# Shaping a minibinder against an Agromyces HAD domain protein

The target was an Agromyces protein containing a HAD (haloacid dehalogenase-like) domain.

Target sequence: MKLTRILLDIDGTLTSPGAASVWGGELQKATIFVAPYSRADEARIIVEWSPRAIDAIRRIAVRPDVAVAWFSTWGAQAHSVFAPLVGLPEIRYAVLPPNDPLAQTAAWKYVAIADEIFRGSPPLIVIDDRLDDSVLAGIRARAREFGSRFHVVRPDPMVGITPGEVDRITAWVERD

The 75-residue starting minibinder: LIEEVLALMDSDLAKDILKVILSKFKPDVRKDFLKFTKKMRGNQTINPNDLLEVRGAYIREHPEKMKDFRMFNGD

Modelled complex:
Amino acid sequence: MKLTRILLDIDGTLTSPGAASVWGGELQKATIFVAPYSRADEARIIVEWSPRAIDAIRRIAVRPDVAVAWFSTWGAQAHSVFAPLVGLPEIRYAVLPPNDPLAQTAAWKYVAIADEIFRGSPPLIVIDDRLDDSVLAGIRARAREFGSRFHVVRPDPMVGITPGEVDRITAWVERD
Amino acid sequence: LIEEVLALMDSDLAKDILKVILSKFKPDVRKDFLKFTKKMRGNQTINPNDLLEVRGAYIREHPEKMKDFRMFNGD
Repeated sequence: MKLTRILLDIDGTLTSPGAASVWGGELQKATIFVAPYSRADEARIIVEWSPRAIDAIRRIAVRPDVAVAWFSTWGAQAHSVFAPLVGLPEIRYAVLPPNDPLAQTAAWKYVAIADEIFRGSPPLIVIDDRLDDSVLAGIRARAREFGSRFHVVRPDPMVGITPGEVDRITAWVERD
Repeated sequence: LIEEVLALMDSDLAKDILKVILSKFKPDVRKDFLKFTKKMRGNQTINPNDLLEVRGAYIREHPEKMKDFRMFNGD
């Protein structure tokens, strides 16, 4: 069974201050305390999200023809902390950043995307606001060489993913 | 050999990509990959896309040296 693979970022995609302007309603907010991965002090962070955006993502994530993984510097805390907080327990898998300062770079994301394209023919969709267009151009060329469908959604980080972008993702999934 | 390949990287991003790539390999495979990189690129400057291409070519020629990583491990 072939599944469309979706790599989903958190920051600037699901957590953006302007999400209510495109989804309507009110943002939910939470203050949480997380230890940095290399643990010295707990950090206090404020998380804001649109429940309507989360609902739209859930509808994609529960499709039998889709597999979603977290693709975030949150690492394992995407599933253990963020998902329960916002109500997305359906997304169970994550592509993990390295256990070193390289986690804070885009380098591991580019390697992971390239590897996924190399592994297979099922479509790959990446939802991430900060990937460099010049690196993505090379990855797209490799996807064409391997006959792999590759799509990128780059939300505006001030707004996050929009209803129009969700509709586009759904259209790509259904086109298979 | 590492230092020679790092000197060819055109940017900090390229260097970071190389470090991520090497971290995924066992030590003996790291040396092999670096030799492969020099063979493929010679003394040419290596940008991020060049390095991703070298990795793809290496995996194609040496599929047994990559662990099968299944991002979507469903039952």

The site spanned two helical stretches of the target, A103 to R119 and S134 to F146, plus neighbouring strands and a loop around Y93. The binder approached it with its second and fourth helices and its C-terminal tail. All structures and binding changes here were computed, with nothing measured at the bench. Each mutant was built on, and compared with, the best design so far.

## Helix 2 and the tail

L13Y was predicted to bind far worse. Leucine in the binder's helix 2 had rested against the target's A107 and Y110, and tyrosine kept both while also reaching V135. The larger, more polar ring may have fitted poorly despite its extra reach.

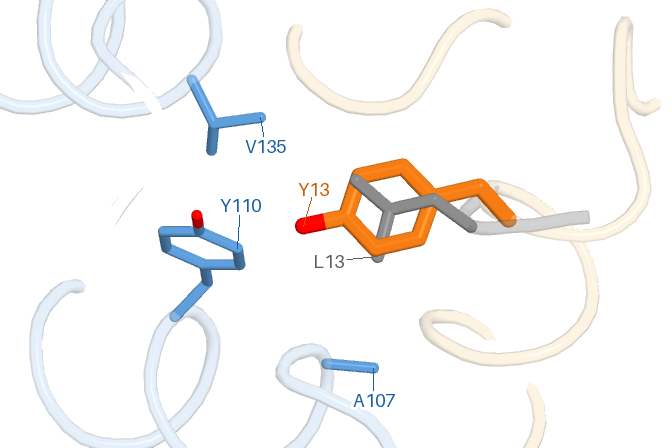
L13Y beside target A107, Y110 and V135, with the old side chain gray, the new one orange and target residues blue. In every panel, a dashed line is a polar contact in that particular model; the text follows the consensus of the predictions, so the two can differ.

With F72I, in the tail, predicted binding was essentially unchanged. Phenylalanine had lain across the target's R5, A67, V68 and A69, whereas isoleucine only grazed Y93. New contacts elsewhere, including binder M66 against target D115, may have compensated.

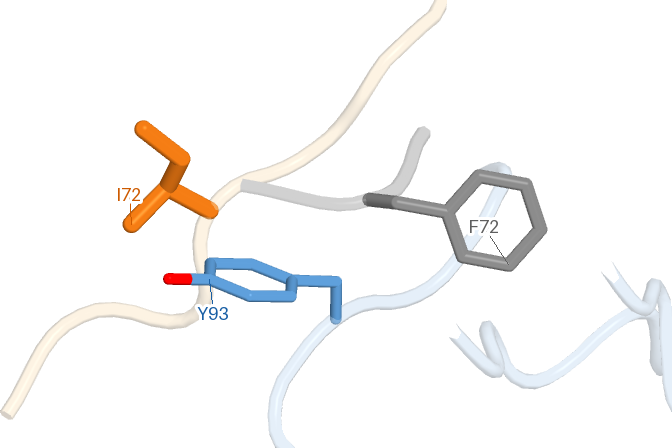
F72I near target Y93, with the old binder overlaid on the new pose.

Predicted affinity fell with I17V+I21L. These helix 2 positions still met the target's A107 and V111, respectively, but binder R55 slipped off V111. A shorter side chain at 17 or different branching at 21 could have loosened the fit; the pair left that unresolved.

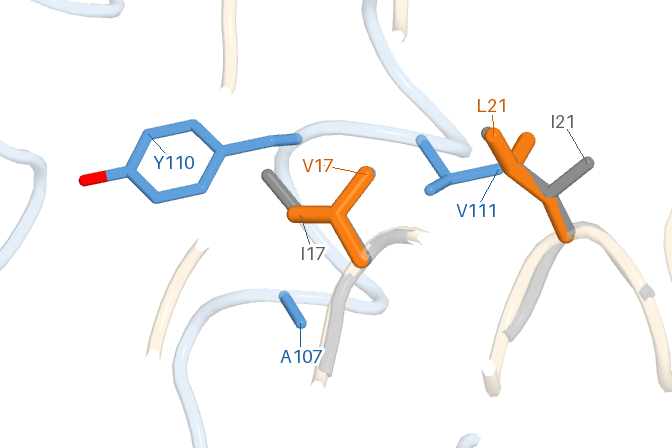
I17V+I21L with target A107, Y110 and V111.

F69L made no real difference to predicted binding. This tail residue went from brushing the target's E116 and R119 to brushing V95, A112 and D115. Neither side chain was firmly seated, so there was probably little to lose.

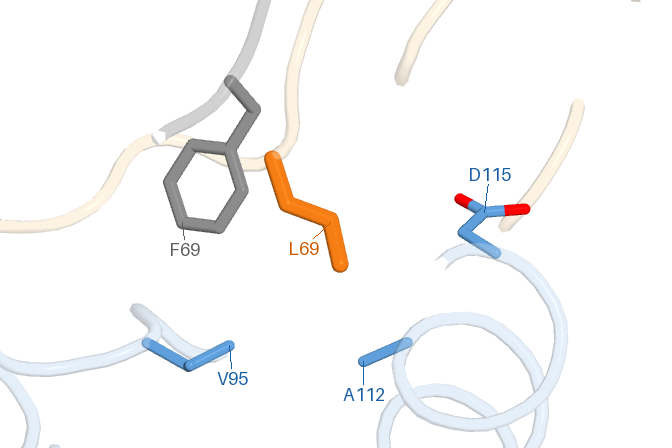
F69L near target V95, A112 and D115, with the old binder overlaid on the new pose.

K19R, in helix 2, was predicted to bind about as well as the starting design. The swap preserved the positive charge, and both side chains merely skimmed the target's L102, as might be expected at an interface's rim.

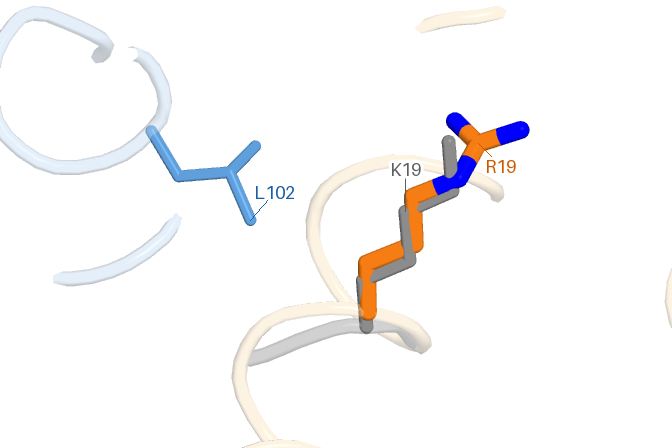
K19R next to target L102.

## Position 60 on helix 4

R60L left predicted affinity about level. Arginine had leaned on the target's F146 while sitting near the similarly charged R142, and leucine made only glancing contact with F118. Relief from repulsion may have offset the lost packing.

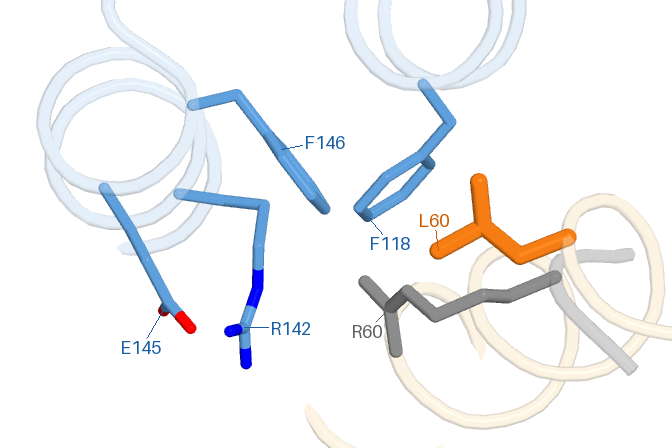
R60L among target F118, R142, E145 and F146.

R60H was likewise neutral for predicted binding. Histidine held no lasting contact with the target, although binder D75 picked up a salt bridge to target R92. Together, the two mutants suggested that position 60 contributed little overall. The starting design remained the best design so far.

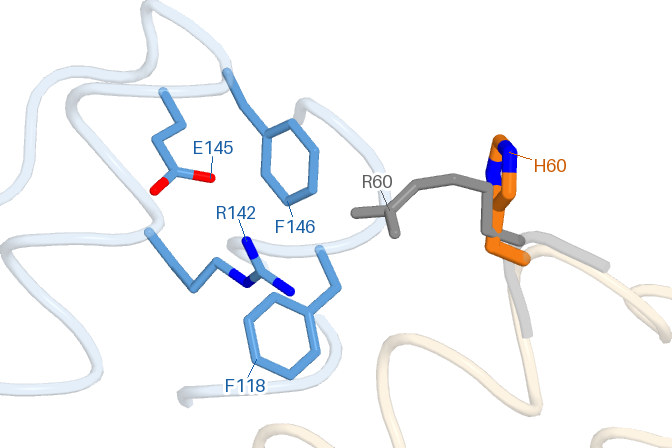
R60H among target F118, R142, E145 and F146.

## The V111 surface and the adjoining loop

I17F+M71F was predicted to diminish binding. Position 17 spread from the target's A107 onto Y110, V111 and V135. In the tail, position 71 traded the target's L7 and E116 for W108, V111 and A112, and formed a backbone hydrogen bond with V95. Meanwhile, binder L13 and L52 both lost Y110. The rigid rings may have crowded their neighbours, though neither could be blamed alone.

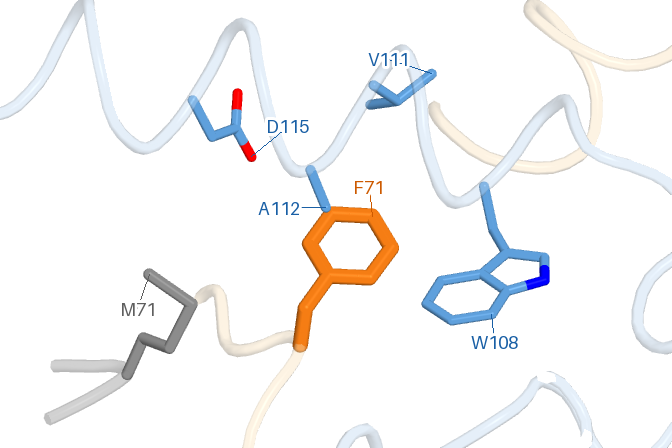
M71F with target W108, V111, A112 and D115, the old binder overlaid on the new pose.

Predicted binding held roughly steady with F72E. Glutamate left the phenylalanine's patch around target R5 and A69 and settled against L96. Since both a branched hydrophobe and an acid were tolerated, the tail seemed able to rearrange at little cost.

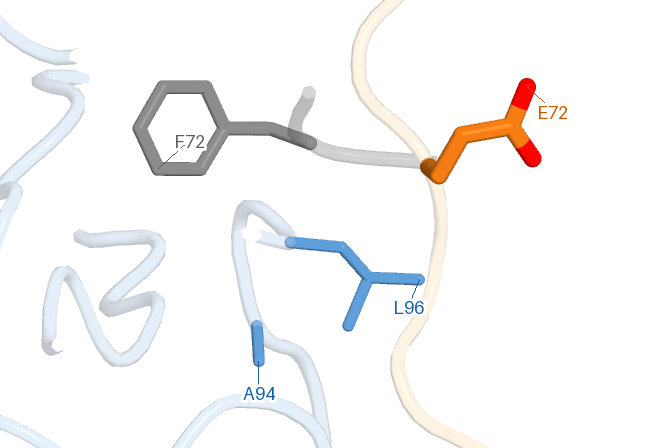
F72E near target A94 and L96, with the old binder overlaid on the new pose.

K15R+I17M was predicted to boost binding, and became the best design so far. Neither lysine nor arginine at 15 steadily touched the target. At 17, methionine kept the target's A107 and added Y110 and V111, from which binder L52 withdrew. A flexible hydrophobic chain plausibly suited this surface, but the two mutations were never tested separately.

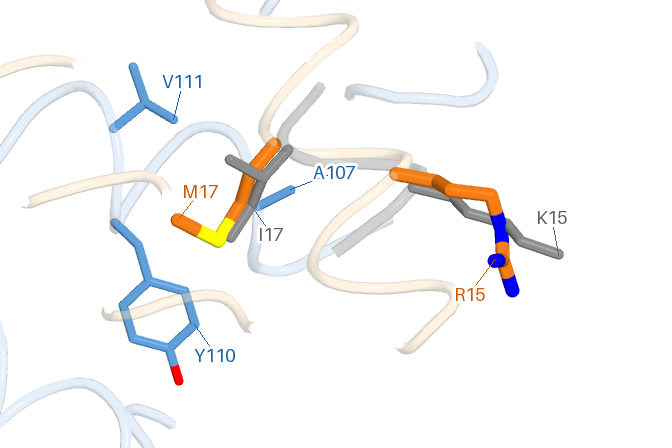
K15R+I17M with target A107, Y110 and V111.

Adding I21M made predicted binding stronger again, and it too was carried forward. Position 21 lay against the target's V111 before and after, while binder L52 eased off A114, so the contacts did not explain the gain. Unbranched methionine may have settled more comfortably, and it generally favors helices more than isoleucine does.

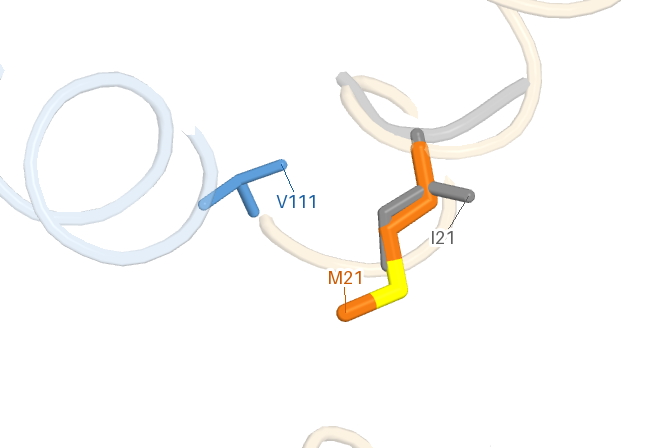
I21M against target V111.

M21Q was less likely to bind, by the model. Glutamine still reached the target's V111, but binder V20 lost target A107, among other shifts. Glutamine is about as long as methionine, so the likely problem was a polar amide against a greasy valine.

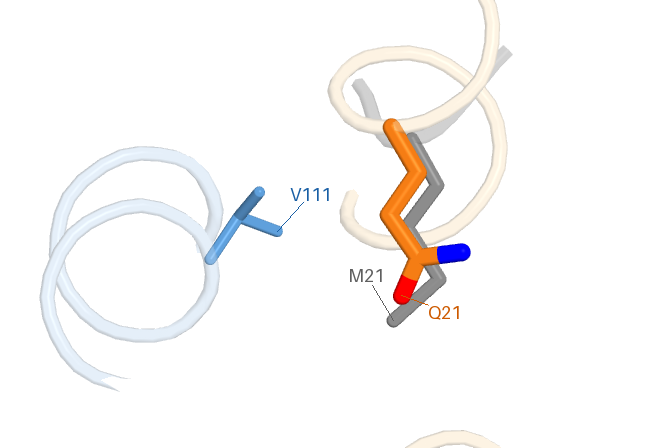
M21Q against target V111.

## Helix 4 between the target's helices

Predicted affinity fell sharply with L52F. By then, the leucine sat only loosely among the target's A114, F118, V135, G138, I139 and R142. Phenylalanine pressed against Y110, A114, V135, I139 and R142, but binder M17 lost target Y110 and binder N49 lost its hydrogen bond to the target's S134 backbone. The ring apparently filled the space at its neighbours' expense.

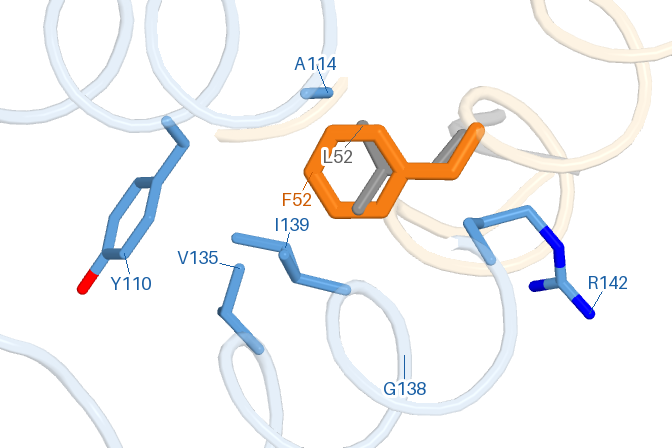
L52F among target Y110, A114, V135, G138, I139 and R142.

V20P+L52H was predicted to bind much worse. Valine in helix 2 had nestled against the target's A107, W108 and V111, but the mutant could not be placed reliably, so its contacts were unknown. Proline disrupts helices, and histidine would bring a polar ring into largely hydrophobic surroundings. Either could have been responsible.

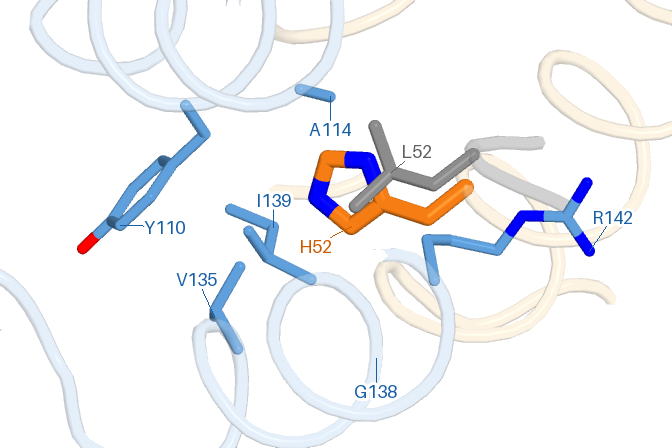
L52H with target Y110, A114, V135, G138, I139 and R142.

R55M gave weaker predicted binding. Arginine had formed a salt bridge with the target's D115 and rested on F118. Methionine touched both, along with A114, but could not pair with the charge, and binder K24 lost its own salt bridge to D115. Hydrophobic contact seemed a poor substitute for those charge pairs.

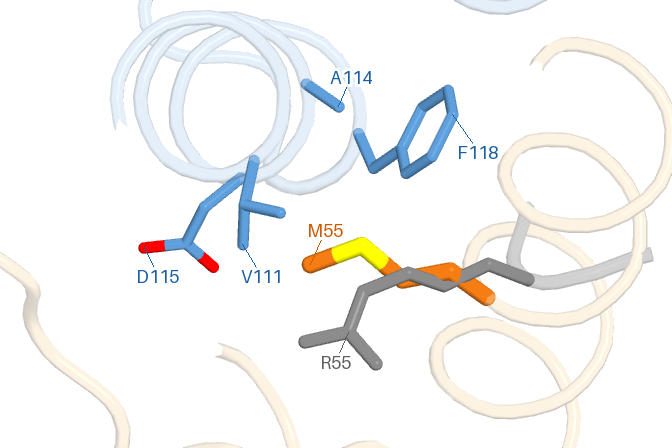
R55M with target V111, A114, D115 and F118.

## The interface as a whole

The best design overall carried K15R+I17M+I21M. It was predicted to bind far better than the starting design, with a confidently modelled interface.

Final sequence: LIEEVLALMDSDLARDMLKVMLSKFKPDVRKDFLKFTKKMRGNQTINPNDLLEVRGAYIREHPEKMKDFRMFNGD

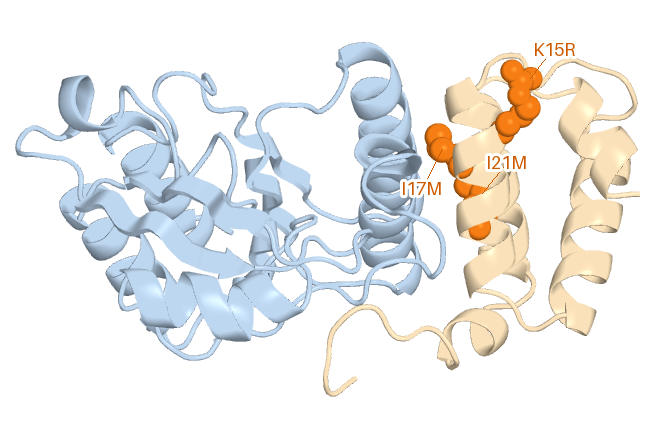
The final complex, with the target pale blue, the binder pale orange and side chains that differ from the start as orange spheres.

The predictions favored a hydrophobic face on helix 2, with binder L13, M17, V20 and M21 covering the target's A107, W108, Y110 and V111. Methionine was the preferred choice at 21, and probably at 17, where it was only tested alongside K15R. On helix 4, they favored leucine at 52, with room for binder N49 to hydrogen bond to the target's S134 backbone. The target's D115 called for positive charge, supplied by binder R55 and K24.

The tail lay along the target's R92 to V95 loop, but binder positions 69 and 72 tolerated the substitutions tried, as did 19 and 60. The predictions argued against bulky rings at 13 and 52, a polar side chain at 21 and loss of the charge at 55. Less directly, they also argued against proline at 20 and paired phenylalanines at 17 and 71.